# A nanobody against a probable CcdB toxin

The target was a probable CcdB protein from Betaproteobacteria.

Target sequence: MCTLSIPRPGEVVKAWMPETEEVCSPGRKFRPVFVVATDDRNGRTEVLCVYGTSQHIDRIGRGEFVVSCSDLPLEKPTKFSFRKMFWLPLDKTYFTDYEQQVSFGNLPVKYRRMLAFAAKEAGLG

Starting nanobody, numbered sequentially along the chain: QVQLQESGGGLVQAGGSLRLSCAASGSIKDLDSMGWYRQAPGKQREFVAISFFGIHFYAGSVKGRFTISRDNAKNTVYLQMNSLEPEDTAVYYCNVYKGSGEYWGQGTQVTVSA

Structure prediction before any mutation:
Amino acid sequence: MCTLSIPRPGEVVKAWMPETEEVCSPGRKFRPVFVVATDDRNGRTEVLCVYGTSQHIDRIGRGEFVVSCSDLPLEKPTKFSFRKMFWLPLDKTYFTDYEQQVSFGNLPVKYRRMLAFAAKEAGLG
Amino acid sequence: QVQLQESGGGLVQAGGSLRLSCAASGSIKDLDSMGWYRQAPGKQREFVAISFFGIHFYAGSVKGRFTISRDNAKNTVYLQMNSLEPEDTAVYYCNVYKGSGEYWGQGTQVTVSA
């Protein structure tokens, strides 16, 4: 009986993140997500997550940035998109695989300029 | 090791505006994020806005009415609150992350009268 650890802004964790905002259930893959914020209301915590994928990392579009697996303990280089962000409930169905949470730690400060540029491209900055 | 001082709260009529400020001091090199939360009486503290890495995010209930901005030279974050409603009445807390550390201010009261 474990209380889930609350991800922090700037942390990369794994979640069953849906492919689109229209899906109101967990996604099909337990994937890296970049955490932007948390919100705690109506007796539950939600986490604002930025979608991560290891696919097509050589193709960097508007609002995207790539994190090297030499900078965080990711299995593969991972591309994150500020154009694909959703609030996810902090619960076992979204944030655990076999009852376990995964965290890769905080994104290193060297990524600050890359993040700011990607966010501005997505209309967030 | 980070100290936060909020200011700018007060009493305002519905439809009015206020600007909150939060100045950070102490061990403030390389602050990761600065943001605002609020707590109304009898309710849990809720997210309002955050600024980090040059990007800004808002709770849905304040998007379009509130604007967060940040002066990195002064390590100060601002919250411009427009079109205030009685439901915005709360103590507003400044929040800062630095590395694994999380820091909170003492809060500033905002009261919106009908």

All structures and outcomes here were computed, and none was confirmed by experiment.

## CDR2 and the target's nonpolar surface

The variant I55V+F57R+S100G ranked far lower than the starting design. Binder I55 had rested against target F82 and A119, while binder F57 lay among target V36, L48, M85 and L124. The variant could not be placed reliably on the target. Putting charged arginine among nonpolar side chains was a plausible cause, although the other mutations may have contributed.

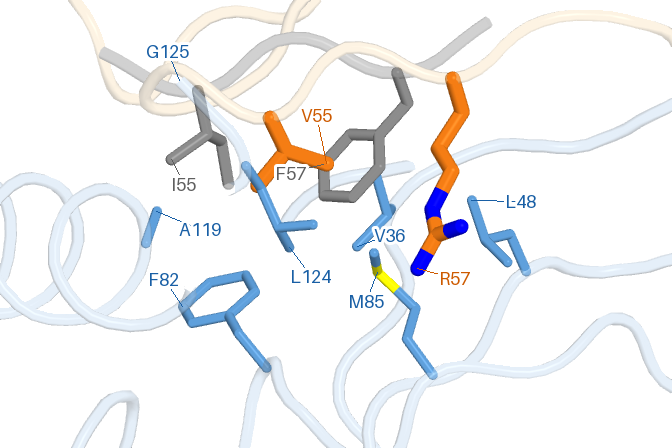
I55V and F57R near target V36, L48, F82 and M85, with old side chains gray, new ones orange and target residues blue. Only one of the repeated predictions is pictured each time, with dashes for its possible hydrogen bonds; the text follows the consensus of the predictions, so the two can differ.

F52Y+H56R+Y97W came out far ahead in the prediction and became the best design so far. Binder residue 52 kept target F34 but traded V36 for P9 and G10. Binder H56 had only grazed target L124, whereas R56 formed a backbone-to-backbone hydrogen bond with it and also bonded to the backbone of G125. Arginine's length and charge may suit this end of the target chain. In CDR3, W97 met target R8 and P9 as tyrosine had. Binder Y37 and G99 also gained hydrogen bonds, to target T38 and R8 respectively, so no single mutation could take the credit.

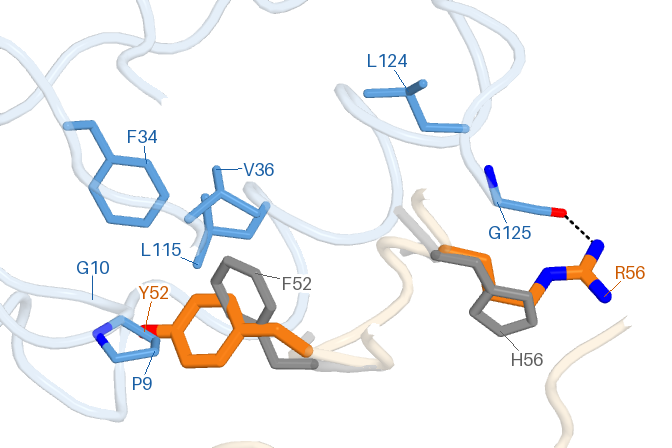
F52Y and H56R with target P9, G10, F34, L124 and G125.

F53I+I55V+S100W was far inferior by the score. Binder F53 had leaned on target R112, binder I55 had reached target V36, F82, A119 and L124, and binder S100 had only brushed target R8. With no dependable binding mode, the new contacts were unknown. Both CDR2 side chains became smaller, which may have left the surface poorly filled.

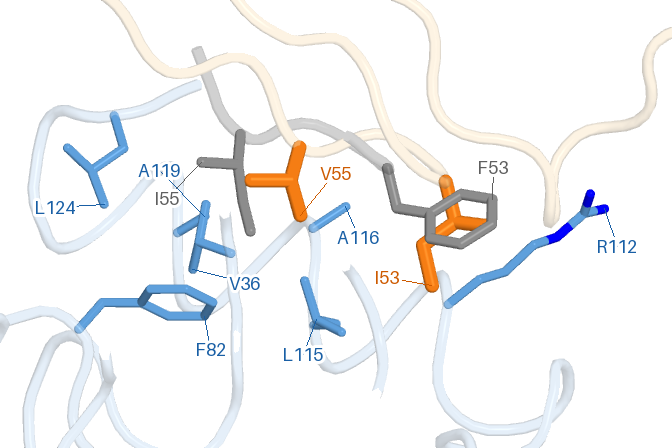
I55V and F53I with target V36, F82, R112 and A119.

D30S+I50W+F53I was predicted to destabilize the complex severely. Binder D30 had no consistent contact by this stage, but binder I50 sat against target P9, V36 and A37. The position of the binder became uncertain. Tryptophan may have been too bulky there, though the ring beside target R112 was also lost again.

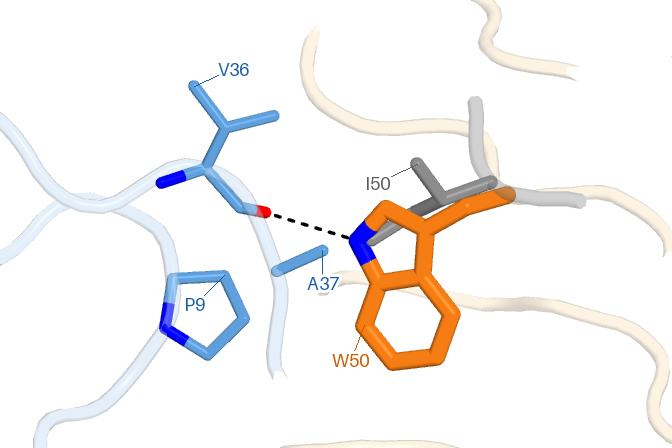
I50W with target P9, V36 and A37.

F53Y+I55L ranked far higher and was carried forward. Binder Y53 kept the ring against target R112 and added a hydrogen bond to it, a partnership that tyrosine's hydroxyl makes possible. Binder L55 retained target V36, F82 and A119, though not L124, and framework E46 came against target R41. Leucine is the same size as isoleucine but branches farther from the backbone, which may have fitted better. The two mutations were not tested separately.

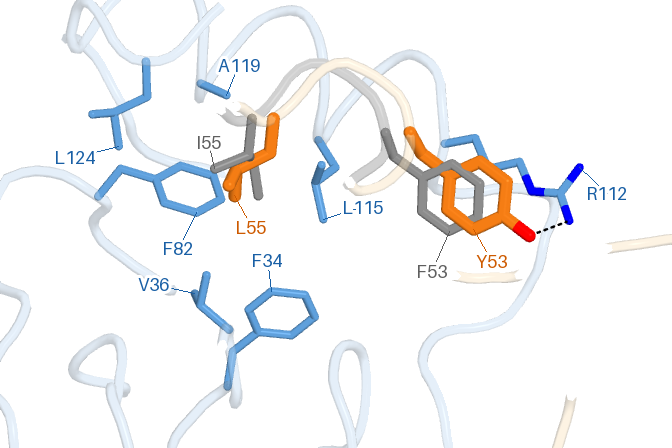
I55L and F53Y with target V36, F82, R112 and A119.

## CDR2 between target P9 and R112

Y52T+S100Q came out far behind the best design so far. Binder Y52 had spanned target P9, G10, F34 and L115. Of these, threonine kept only P9, while adding a hydrogen bond to the backbone of V36. Binder Y53 exchanged its hydrogen bond to target R112 for one to the L107 backbone, and binder Q100 settled against target R8. The new contacts apparently did not replace the broad coverage of a ring.

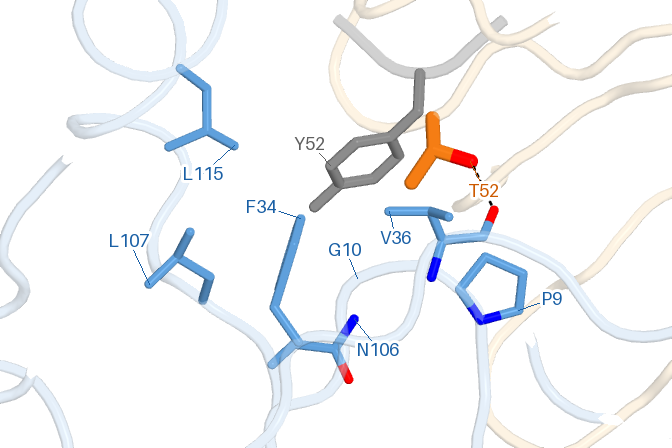
Y52T with target P9, G10, F34, V36 and L115.

S33L+Y52F+L55S was predicted to be very harmful. Binder S33 had touched target P9, and binder L55 had covered target V36, F82 and A119. No trustworthy arrangement emerged. Since the starting design had accommodated F52, the likelier causes were a small polar serine on the nonpolar patch or crowding by leucine near P9.

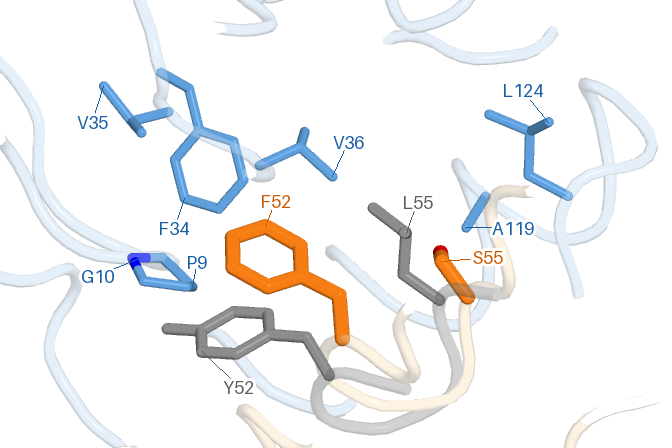
Y52F and L55S, overlaid on the earlier design's pose, with target P9, F34, V36 and A119.

I50V+Y53R+F57I ranked much lower. The shorter binder V50 lost target P9 and only skimmed V36 and A37. Binder R53 bonded to the backbone of target L107 and lay against V109 and R112, putting two positive side chains together. Binder residue 57 kept target M85 but swapped L48 and W87 for V36 and L124. Looser packing and charge repulsion were both possible explanations.

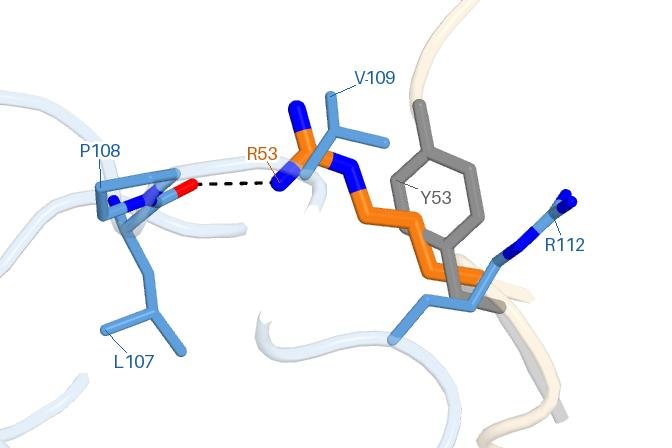
Y53R with target L107, V109 and R112.

With D32S+Y53R+G54A, the design was far inferior by the score. Binder D32 had made no lasting contact, and binder G54 had lain at the edge of target A116, L124 and G125. The prediction did not settle on a complex. Replacing the tyrosine that bonded to target R112 with another arginine was again a suspect.

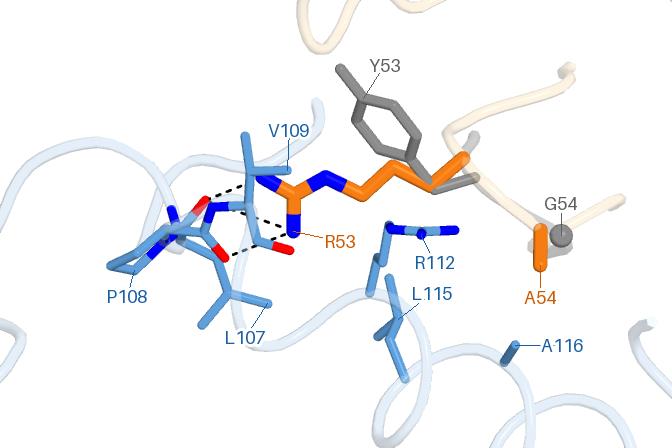
Y53R and G54A with target L107, R112, L115 and A116.

I50L+Y52W+Y53R was predicted to destabilize the complex greatly, and it too lacked a reliable placement. It altered the binder side chains covering target P9, V36, F34 and R112 all at once. Every variant with R53 fared badly, but here a reshaped residue 50 or a larger ring at 52 could also have been responsible.

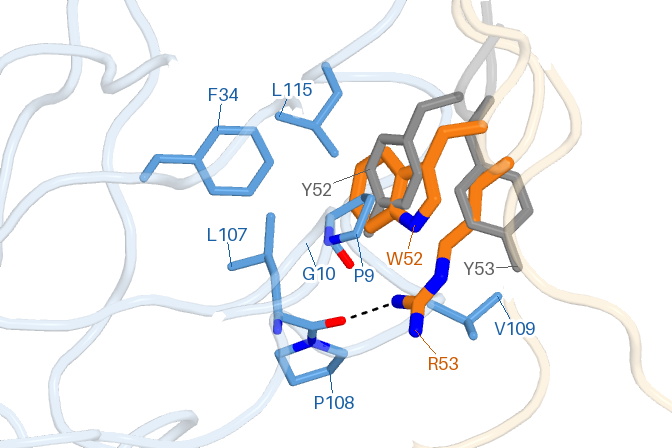
Y52W and Y53R with target P9, G10, F34 and L115.

## CDR3 at target R8 and P9, and the neighboring loops

F57Y+W97Y+K98V was superior by the score and became the best design so far. Binder Y57 kept target L48 and M85 and reached L124 in place of W87. Binder Y97 met target R8 and P9 as tryptophan had, and neither lysine nor valine at 98 made steady contact. Elsewhere, binder D32 formed a salt bridge with target R8 and binder L55 reached target L124, while binder Y53 lost its hydrogen bond to R112. Removing lysine's positive charge might have eased the approach to R8, but that effect was not isolated.

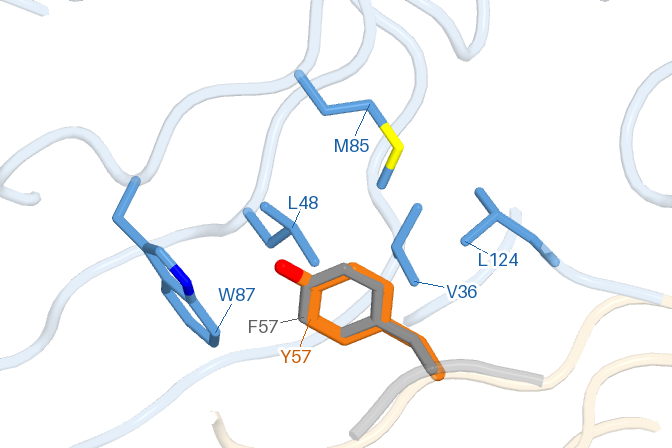
F57Y with target L48, M85, W87 and L124.

G54A+Y97W ranked about the same and was not kept. Binder A54 brushed target A116, L124 and G125 as glycine had, and binder W97 preserved the contacts with target R8 and P9. Binder R56 lost its bond to target G125, and binder Y57 lost target L124, with little net effect. Either ring therefore seemed acceptable at 97, which suggested that the earlier gains came mostly from the accompanying mutations.

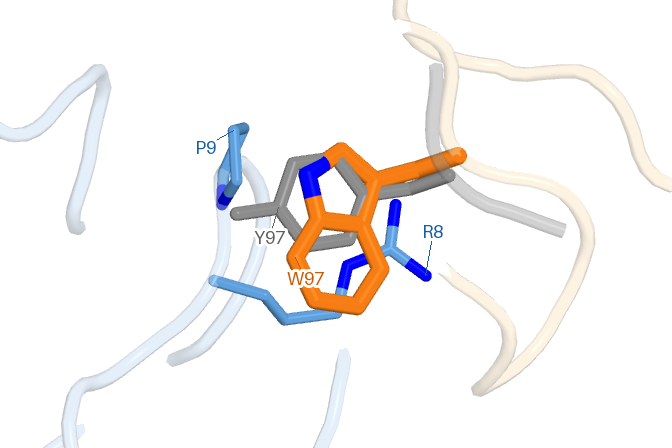
Y97W with target R8 and P9.

Y52S+Y53V+G99E came out well behind in the prediction, by a large margin. Binder S52 retained only a faint contact with target P9, and binder V53 moved from target R112 to F34 and L115. Binder E99 lost glycine's backbone hydrogen bond to target R8 and formed no salt bridge, despite the opposite charges. Binder D30 gained a salt bridge with target R112, but D32 lost its own with R8. Losing both rings and the hold on R8 probably outweighed the gains.

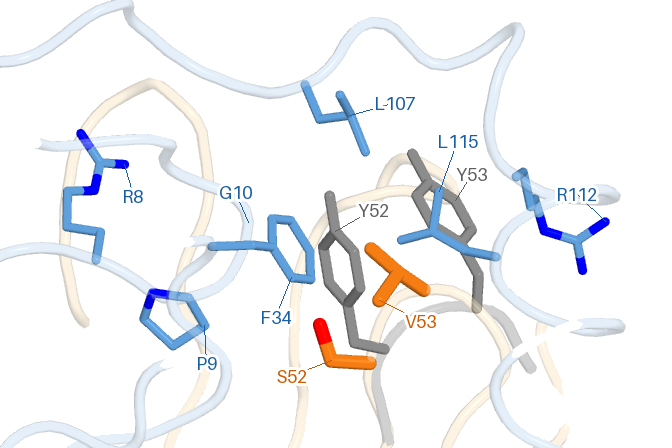
Y52S and Y53V with target P9, F34, R112 and L115.

S33R+Y97R+G99P was predicted to be highly harmful. Binder R33 made hydrogen bonds to target N106 and the P9 backbone, but binder R97 lost P9 and placed a positive charge beside target R8. Proline has no backbone NH to donate, and binder P99 lost the bond to R8. The salt bridge from binder D32 also disappeared, so the binder seemed poorly matched to this arginine in several ways.

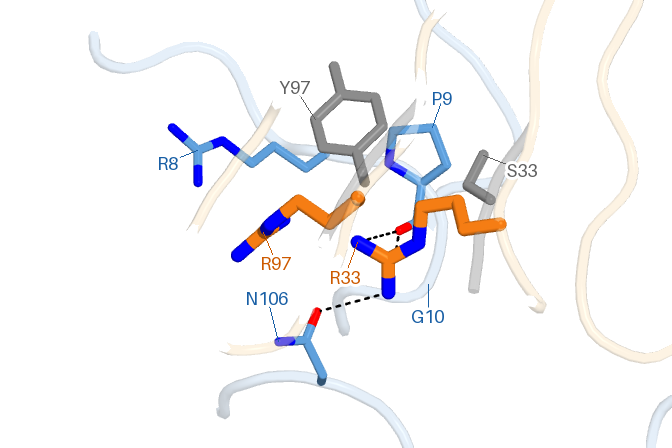
Y97R and S33R with target R8, P9 and N106.

S33T+Y97M+G99A ranked far lower. Binder T33 still touched target P9, and binder M97 still touched R8 and P9. However, binder A99 lost the hydrogen bond to R8, the D32 salt bridge went, and framework Q44 left target R41 and G43. All the replacements for G99 lost that hydrogen bond, so the loop may need glycine's flexibility. Methionine may also have covered R8 less well than a flat ring.

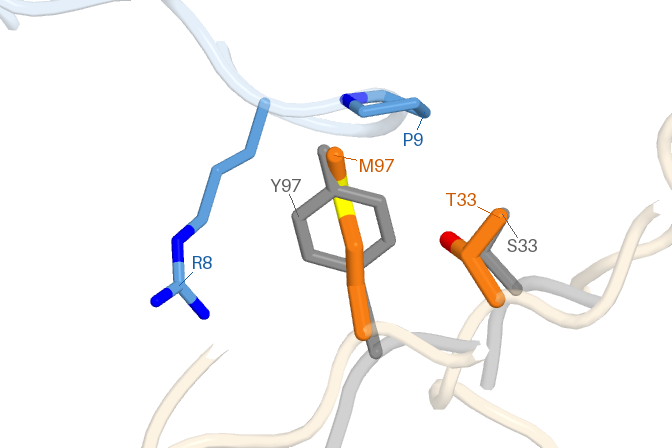
Y97M and S33T with target R8 and P9.

## The surface around target L124

S33N+L55H+Y57I was much inferior by the score. Binder L55 and Y57 had together covered target V36, L48, F82, M85, A119 and L124, and the variant had no credible docked position. Polar histidine and the loss of a ring plausibly disrupted this hydrophobic cluster, though the larger residue beside target P9 could have contributed.

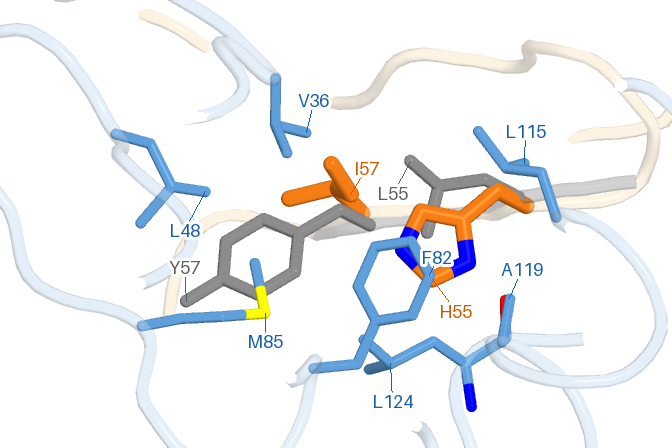
L55H and Y57I, overlaid on the earlier design's pose, with target V36, L48, F82, M85 and L124.

S33D+R56A+Y57A was predicted to destabilize the complex sharply, leaving the binder's placement unresolved. The alanines removed the binder ring that met target L48, M85 and L124 and the arginine side chain near target G125. Aspartate added a charge beside nonpolar target P9. Any of these changes could have been costly.

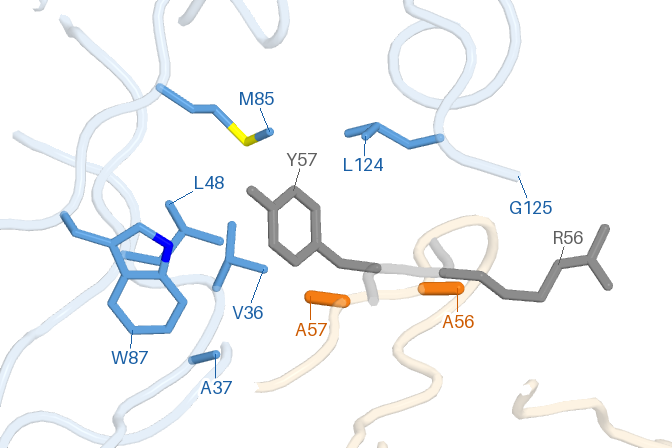
Y57A and R56A with target L48, M85, L124 and G125.

## The complex as a whole

The best design overall carried F52Y+F53Y+I55L+H56R+F57Y+K98V, with residue 97 back at its original tyrosine. It ranked far higher than the start, and its interface was predicted with confidence.

Final sequence: QVQLQESGGGLVQAGGSLRLSCAASGSIKDLDSMGWYRQAPGKQREFVAISYYGLRYYAGSVKGRFTISRDNAKNTVYLQMNSLEPEDTAVYYCNVYVGSGEYWGQGTQVTVSA

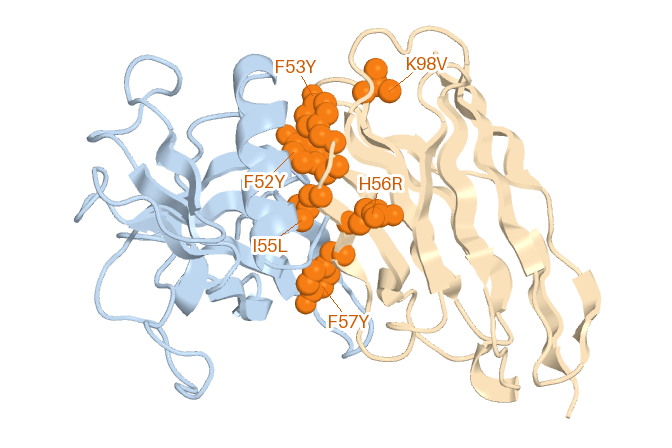
The final complex, with the target pale blue, the binder pale orange and side chains that differ from the start as orange spheres.

## What the predictions favor

The predictions favored a CDR2 rich in aromatic and nonpolar side chains: Y52 across target P9, G10, F34 and L115, Y53 against target R112, and I50, L55 and Y57 over the patch around target V36, L48, F82, M85 and L124. Binder R56 added hydrogen bonds to the backbone of the target's last residues.

Around target R8 and P9, they favored a binder with tyrosine or tryptophan at 97, glycine at 99, a small serine at 33, and D32 as a salt-bridge partner. The framework, left unchanged, completed the modelled interface: Y37 bonded to target T38, F47 met target A37, D39 and W87, and Q44 and E46 engaged target R41.

The predictions argued against shrinking the rings at binder 52, 53 and 57, putting small or polar residues at 55, changing I50, S33 or G99, and placing arginine at 53 or 97, next to the target's own arginines. Because mutations were always combined, these preferences remain inferences about groups of changes.